# A nanobody against a DsbD N-terminal domain protein

The surface covered by this nanobody was made mostly of loops, with hydrophobic side chains and exposed backbone lying among acidic residues. It belonged to a Sphingobacteriales protein containing the N-terminal domain of the thiol:disulfide interchange protein DsbD.

Target: MSDVVIWGFSTNKIGDKTYEVHFTPVVQSPWHIYSQTSPEGGALPTSISFNKNPLAVIDGNPKEVGKIVSKYEDVFGVTVKYFDGKADFVQTVKVRSNVKTNISGSIEFMICNDEECLPPQTVSFNIPLQ

Starting nanobody: QVQLQESGGGLVQPGGSLRLSCAASGRTDSTYGMSWFRQAPGKEREFVATAYWSSTRTFYADSVQGRFTVSRDNAKNTVYLQMNSLKPEDTAVYYCAIFRGPLGSRGLIYWGQGTQVTVSS

Predicted structure:
């Protein structure tokens, strides 16, 4: 059950004191994961939360990379959004100095196929910025 | 098989409050939470609120946001709907529902029998 989705974490330094952090869910077909901006009513949108770190500033919200499918869910009167295939959530992080530090937090998400959804899941992360 | 039993409906004056309960028995392993719906006379059934078993997130229809609060008691397999500042427009039969699959698709759906809420002076 937990092996339907495996989260990968990686970082790229993209400038002076600036990193991109990648949150990459590897989701088994035919399951899919929801966009952070998907309206709710049943399936939870993906939510990435960061613990406070005085050495690191979370710059804006994570950007989404991947193919979005929009589907109207008439029972709730909303159009949900989920990824077809690969997804990547990319967060810009700025550090206050050139010391080693980490970002940590959690990801809450749901995964569904055409017949069922697994209950909401939460994974923790602790990602070094190098 | 899941059975759902709503309770707590009744007649209340505008501005009043009611608390609905939905108790689940025989709950299936793959359910992820409960939702409240309502159906006013001559209208389609509409979404009201959702609570999840394993998340603190809750969601509300725009028409009830700020007035209604959904909560749960996992030990009793029960979800509550606290309805405050009630308006005549809130008059409806209120249903709880439980979903297994994707919303609005072929997912398995269980409904309660409904409880009447009437807001009238």
């Amino acid at each position: 059950m937990s092996d339907v989705v495996i989260w990968g974490f990686s970082t790229n330094k993209i400038g002076d004191k600036t990193y991109e952090v990648h949150f990459t869910p590897v989701v088994q077909s035919p399951w899919h994961i929801y966009s952070q901006t998907s309206p709710e009513g049943g399936a939870l949108p993906t939510s990435i939360s960061f613990n406070k770190n005085p050495l690191a500033v979370i710059d804006g919200n994570p950007k989404e990379v991947g193919k979005i499918v929009s589907k109207y869910e008439d029972v709730f009167g909303v159009t949900v959004k989920y990824f077809d295939g690969k997804a990547d959530f990319v967060q810009t992080v700025k550090v206050r100095s050139n010391v080693k530090t980490n970002i940590s937090g959690s990801i809450e998400f749901m995964i569904c196929n055409d017949e069922e959804c697994l209950p909401p899941q939460t994974v923790s992360f602790n990602i070094p910025l190098q | 098989q899941v059975q759902l039993q709503e309770s707590g409906g009744g007649l209340v004056q505008p501005g009043g409050s009611l608390r609905l309960s939905c108790a689940a028995s025989g709950r299936t392993d793959s359910t992820y939470g409960m939702s409240w719906f309502r159906q006013a006379p001559g209208k389609e059934r509409e979404f009201v609120a959702t609570a999840y078993w394993s998340s603190t997130r809750t969601f509300y229809a725009d028409s009830v946001q700020g007035r209604f609060t959904v909560s749960r008691d996992n030990a009793k397999n029960t979800v509550y709907l606290q309805m405050n500042s009630l308006k005549p427009e809130d008059t409806a039969v209120y249903y709880c529902a439980i979903f297994r699959g994707p919303l609005g698709s072929r997912g398995l759906i269980y409904w309660g029998q409904g409880t009447q809420v009437t807001v009238s002076s």

Residues are numbered sequentially along each chain, not by an antibody scheme. All structures and outcomes came from prediction, and none was measured. Each step mutated the incumbent, the best binder so far, and was compared with it.

## 1. Positions 31 and 99

With Thr31→Tyr/Phe99→Leu, the binder's predicted hold tightened. In CDR3, Phe99 had rested on target Val75 and Phe76, whereas the smaller leucine kept only Phe76. Position 31, in CDR1, merely grazed target Pro119 before and after. Binder Leu103 gained contact with target Ala43, so CDR3 may have settled better, though neither mutation could be credited alone. Both were carried forward.

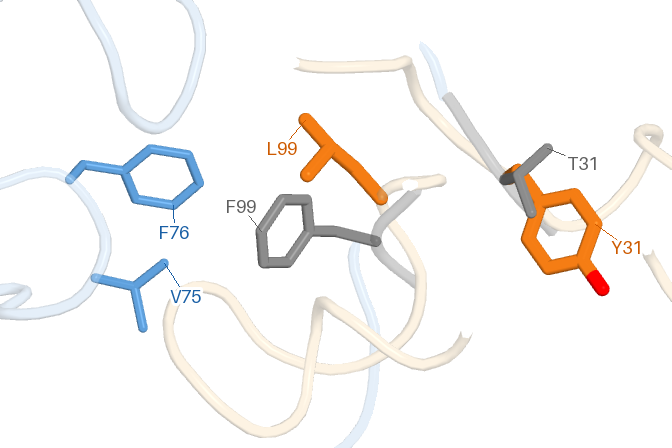
Phe99→Leu and Thr31→Tyr with target Val75 and Phe76; in the close-ups, old side chains are gray, new ones orange and target residues blue. Dashes in these pictures mark polar contacts in a single prediction; the text counts only contacts that most of the models share.

## 2. Position 56

Thr56→Gly greatly weakened predicted binding. This CDR2 threonine had only brushed target Glu108, and glycine made no lasting contact, which hardly explained the loss. Added flexibility may have disturbed the loop in this setting, since binder Arg57 lost its hydrogen bond to the backbone of target Pro45.

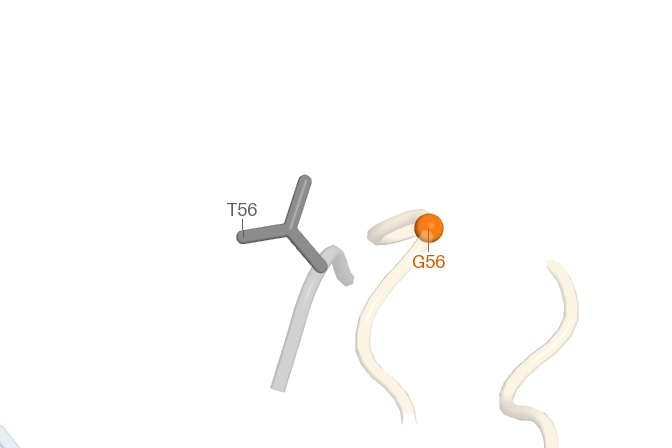
Thr56→Gly, with no target residue near enough to draw.

## 3. Positions 55 and 56

With Ser55→Gly/Thr56→Gly in place, computed binding fell sharply. Ser55 had hydrogen-bonded to target Glu108 and lain against Pro120, while glycine only skimmed Glu108. Because Thr56→Gly had been very costly alone, the serine's share was uncertain.

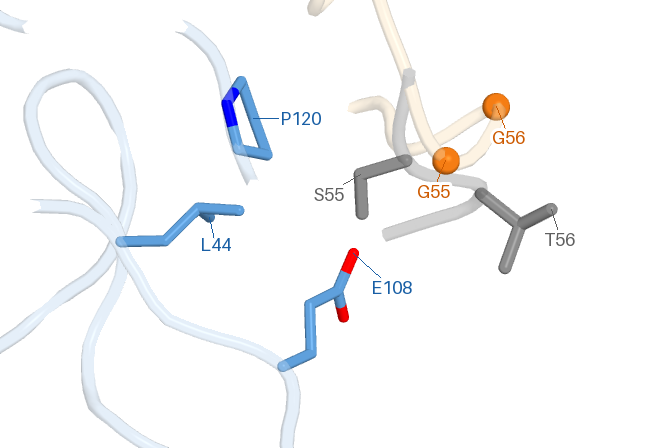
Ser55→Gly and Thr56→Gly with target Leu44, Glu108 and Pro120.

## 4. Positions 30 and 56

Ser30→Asn/Thr56→Gly appeared, in the model, to hurt binding badly. Neither serine nor asparagine at CDR1 position 30 engaged the target steadily. Binder Arg57 again lost its bond to target Pro45, so the result probably reflected the glycine.

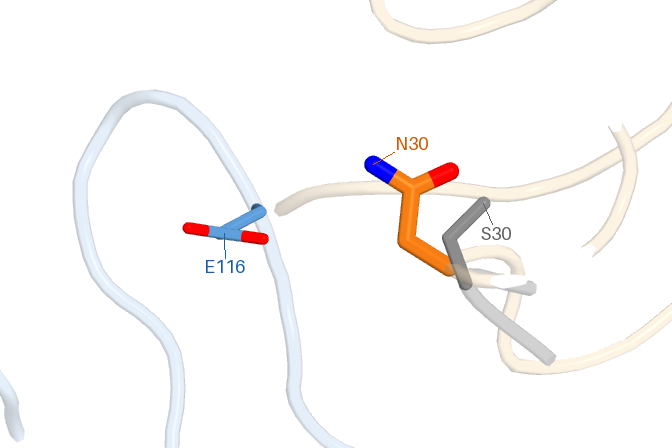
Ser30→Asn with target Glu116.

## 5. Positions 31 and 59

The predicted effect of Tyr31→Ala/Phe59→Tyr was much weaker binding. Alanine gave up a faint touch on target Pro119. In CDR2, Phe59 had covered target Glu40, Gly41, Leu44 and Pro45, but tyrosine retained only Glu40 and Leu44. The added hydroxyl may have displaced the ring, although the mutations were not separated.

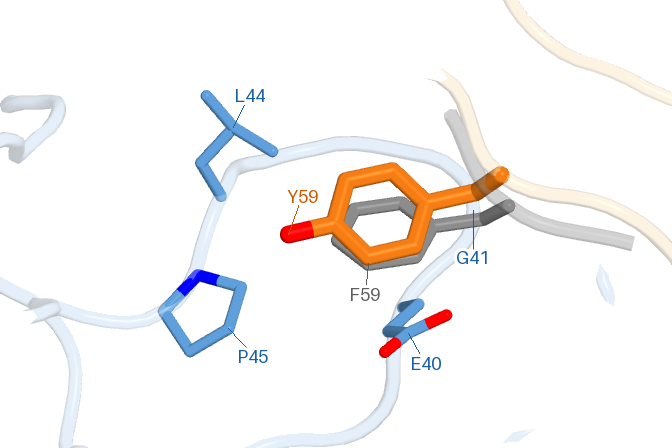
Phe59→Tyr with target Glu40, Gly41, Leu44 and Pro45.

## 6. Position 52

With Tyr52→Asn, the modelled hold loosened drastically, and no reliable complex emerged. This CDR2 tyrosine had hydrogen-bonded to the backbone of target Gly42 while lying against Leu44, Met110 and Pro120. Asparagine can form hydrogen bonds, but presumably lacked the reach and nonpolar surface to do both jobs.

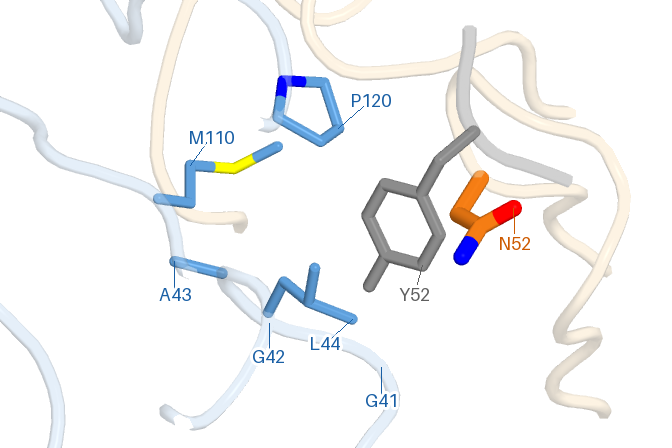
Tyr52→Asn with target Gly42, Leu44, Met110 and Pro120.

## 7. Positions 32, 55, 104 and 108

Tyr32→Leu/Ser55→Thr/Gly104→Thr/Leu108→Phe severely weakened predicted binding, leaving the binder's placement uncertain. In the incumbent, Tyr32 of CDR1 had covered target Met110, Cys117 and Pro119, and Ser55 had bonded to target Glu108. In CDR3, Gly104 and Leu108 had bordered target Val75. Lost aromatic packing and added bulk were both plausible causes.

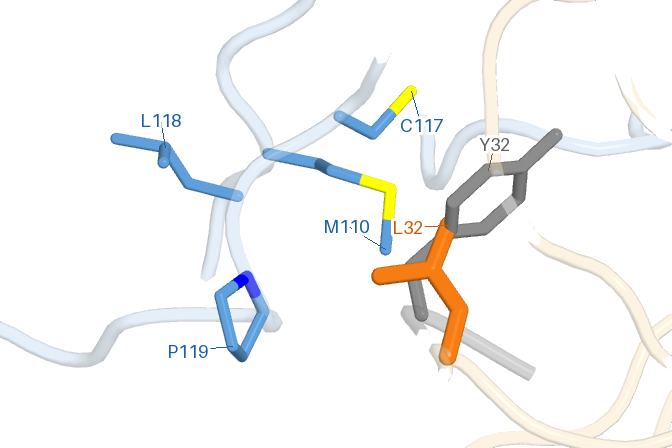
Tyr32→Leu with target Met110, Cys117, Leu118 and Pro119.

## 8. Positions 53 and 56

With Trp53→Leu/Thr56→Gly in place, computed binding fell. Tryptophan and leucine at CDR2 position 53 both only skirted target Pro119 and Pro120, while binder Ser55 lost its bond to target Glu108. The decline was milder than with Thr56→Gly alone, suggesting that the large indole contributed little.

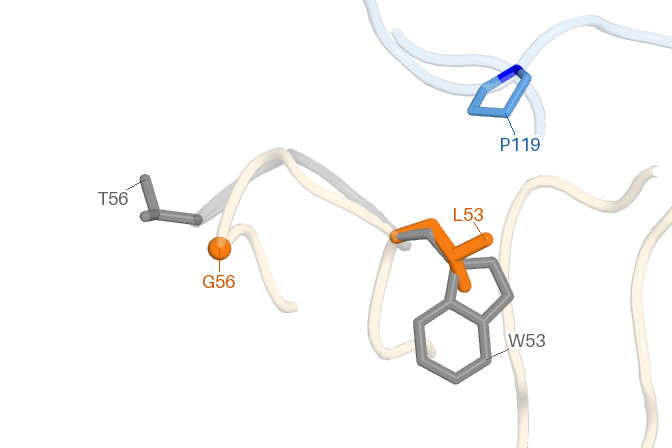
Trp53→Leu and Thr56→Gly with target Pro119.

## 9. Positions 54 and 104

Ser54→Pro/Gly104→Gln looked very harmful to predicted binding. Ser54 of CDR2 had hydrogen-bonded to the backbone of target Pro120, where proline, having no donor, could only pack. Glutamine reached target Lys71, and binder Gly101 lost its backbone bond to target Cys117. Either loop could have been responsible.

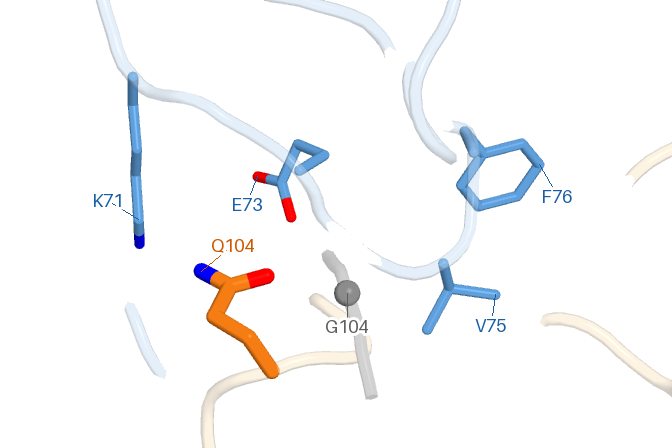
Gly104→Gln with target Lys71, Glu73, Val75 and Phe76.

## 10. Positions 55 and 103

What Ser55→Lys/Leu103→Ile did to modelled binding was weaken it greatly. Lysine lay against target Glu108 without forming a salt bridge. Leu103 had nestled among target Tyr34, Gly42, Ala43, Glu73, Phe76, Val80 and Cys117, but isoleucine kept only Glu73 and Phe76. Branching nearer the backbone may have suited this pocket poorly, though it was not tested alone.

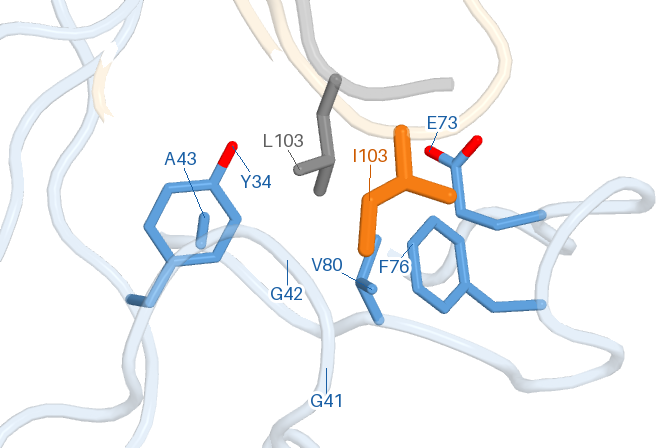
Leu103→Ile with target Tyr34, Gly42, Ala43, Glu73, Phe76 and Val80.

## 11. Positions 57 and 101

With Arg57→Gly/Gly101→Pro, the predicted hold loosened so far that no dependable arrangement remained. Arg57 had formed a salt bridge with target Glu108 and contacted Leu44 and Pro45, all beyond a glycine's reach. Gly101 had bonded backbone to backbone with target Cys117, a pairing that proline, rigid and lacking an amide hydrogen, might also have disrupted.

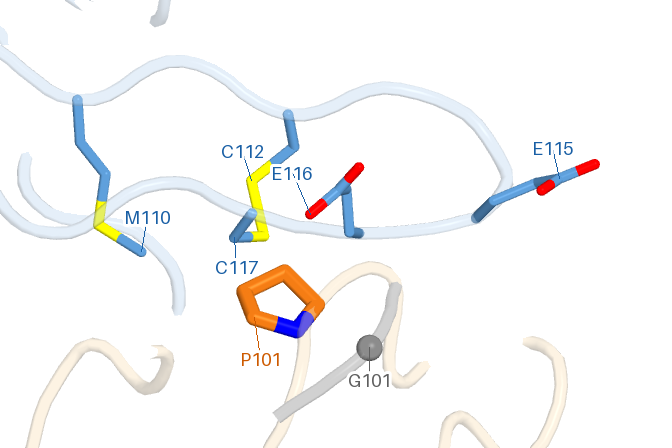
Gly101→Pro, overlaid on the incumbent's pose, with target Met110, Cys112, Glu116 and Cys117.

## 12. Positions 52 and 54

Tyr52→Gly/Ser54→Gly greatly weakened computed binding and gave no trustworthy complex. It removed the ring and hydroxyls from residues that had bonded to the backbone of target Gly42 and Pro120. Given step 6, losing the tyrosine was probably sufficient.

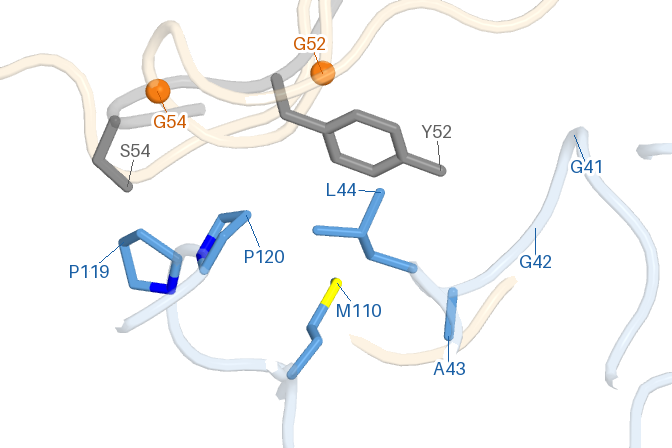
Tyr52→Gly and Ser54→Gly, overlaid on the incumbent's pose, with target Gly42, Leu44, Met110 and Pro120.

## 13. Positions 53, 55, 56 and 108

With Trp53→Arg/Ser55→Gly/Thr56→Gly/Leu108→Asn in place, predicted binding rose. The binder shifted on the target. Arg53 settled against target Pro119, neither glycine made steady contact, and binder position 108 left target Val75 for the edge of Asp114 and Glu115.

The same glycines had been very costly in step 3, so their effect evidently depended on context. Arginine and asparagine both suit an acidic surface and may have supported the new pose, but neither was isolated. All four mutations entered the incumbent.

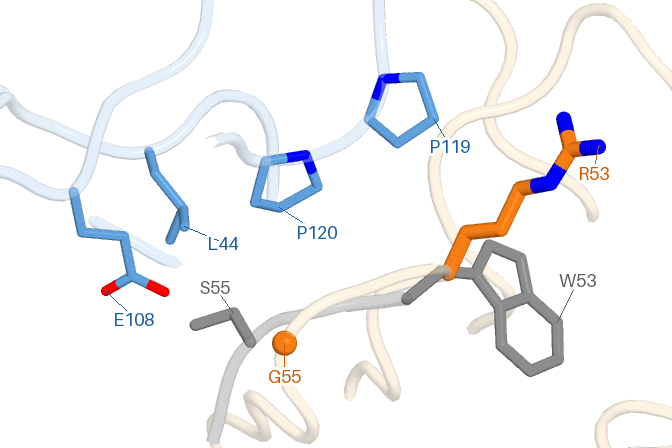
Ser55→Gly and Trp53→Arg with target Leu44, Glu108, Pro119 and Pro120.

## 14. Position 59

Phe59→Ser appeared, by prediction, to help binding. In the shifted pose, the phenyl ring had rested only on target Glu40 and Gly41. Serine instead hydrogen-bonded to Glu40, probably giving the carboxylate a more suitable neighbor. The mutation was carried forward.

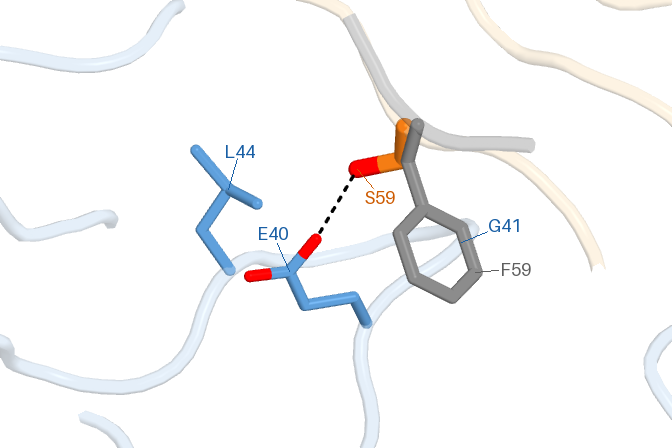
Phe59→Ser with target Glu40, Gly41 and Leu44.

## 15. Position 100

The computed effect of Arg100→Asn was to weaken binding. Both residues at this CDR3 position bonded through their backbone to target Cys117. However, binder Asn108 lost the hydrogen bond it made in the incumbent to the backbone of target Asp114. Removing a positive charge near target Glu115 and Glu116 may also have mattered.

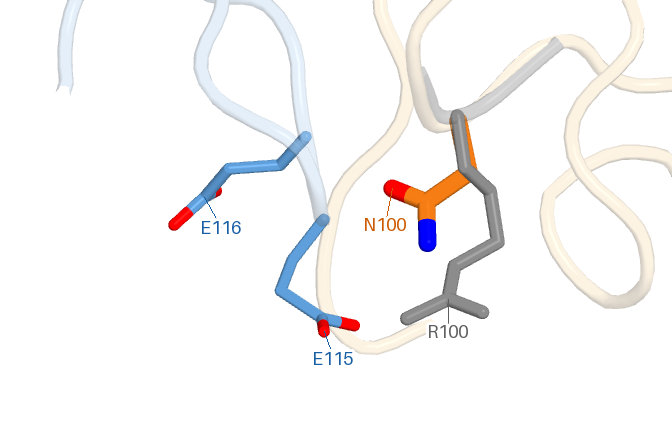
Arg100→Asn with target Glu115 and Glu116.

## 16. Positions 32 and 58

With Tyr32→Val/Thr58→Phe, the predicted hold loosened markedly. Valine still met target Met110 and Cys117 but no longer reached Gly42. In CDR2, phenylalanine lost the threonine's light contact with target Glu40, and binder Asn108 again lost its bond to target Asp114. The shorter side chain at 32 was a plausible but unproven cause.

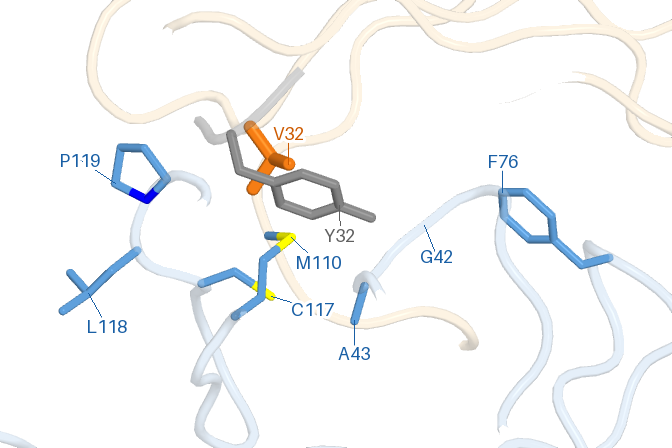
Tyr32→Val with target Gly42, Met110 and Cys117.

## 17. Positions 57, 59, 102 and 104

Arg57→Lys/Ser59→Arg/Pro102→Thr/Gly104→Trp greatly weakened modelled binding. Arg57 had bridged target Glu40 and Glu108; lysine kept the Glu108 bridge while Arg59 took over Glu40. Pro102 had fitted against the target's Cys112–Cys117 loop, which threonine only grazed.

Tryptophan added packing around target His32, Lys71 and Tyr82, but binder Thr50 and Tyr52 lost their bonds to the backbone of target Gly41. The new bulk may have pried the binder from its seat.

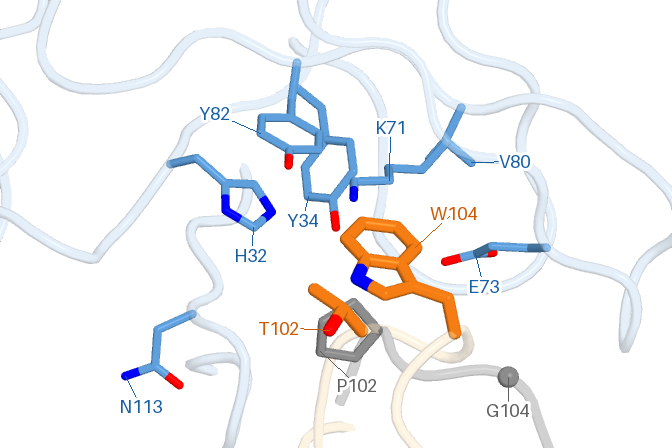
Pro102→Thr and Gly104→Trp with target His32, Tyr34, Lys71, Glu73, Tyr82 and Asn113.

## 18. Positions 54, 57, 99 and 101

With Ser54→Asp/Arg57→Gly/Leu99→Ser/Gly101→Val in place, predicted binding fell steeply, and no credible complex formed. The mutations removed Arg57's salt bridges and the leucine that had met target Phe76. They also replaced the serine bonded to target Pro120 with an acid and added bulk beside target Cys117. No single cause could be assigned.

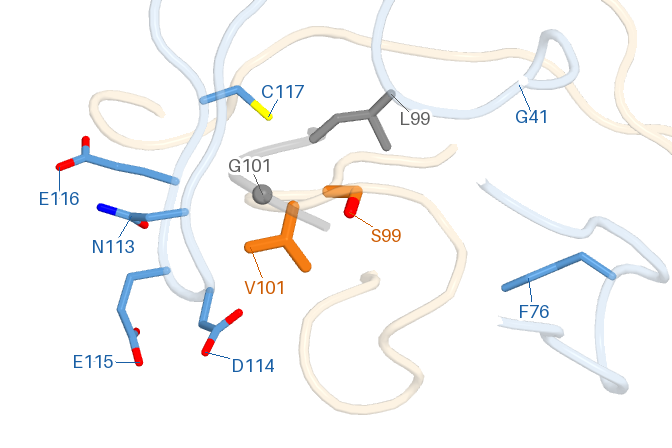
Gly101→Val and Leu99→Ser with target Phe76, Glu115, Glu116 and Cys117.

## What the target asked of a binder

The best design was that of step 14, with a confidently modelled interface and far stronger predicted binding than the start. It carried Thr31→Tyr/Trp53→Arg/Ser55→Gly/Thr56→Gly/Phe59→Ser/Phe99→Leu/Leu108→Asn.

Final nanobody: QVQLQESGGGLVQPGGSLRLSCAASGRTDSYYGMSWFRQAPGKEREFVATAYRSGGRTSYADSVQGRFTVSRDNAKNTVYLQMNSLKPEDTAVYYCAILRGPLGSRGNIYWGQGTQVTVSS

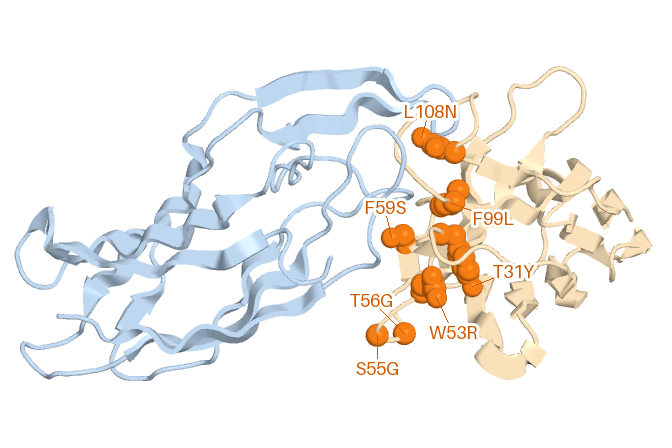
The final complex, with the target pale blue, the binder pale orange and side chains differing from the start as orange spheres.

The predictions favored a binder that paired hydrophobic packing with hydrogen bonds to exposed backbone. Single mutations gave the clearest support to Tyr52, spanning target Gly42, Leu44, Met110 and Pro120; to a small polar Ser59 beside target Glu40; and to Arg100 beside the acidic loop bearing target Cys117.

Combined mutations suggested, less firmly, keeping binder Tyr32 over target Met110, Arg57 between target Glu40 and Glu108, Ser54 at target Pro120, Pro102 against the cysteine loop and leucines at 99 and 103. Framework Phe37 and Phe47, never varied, covered target Phe76.

The predictions disfavored shrinking binder Tyr52 or Tyr32, removing Arg57, and enlarging Gly101 or Gly104, although only the first was tested alone. Glycines at binder positions 55 and 56 were best avoided unless accompanied by Arg53 and Asn108.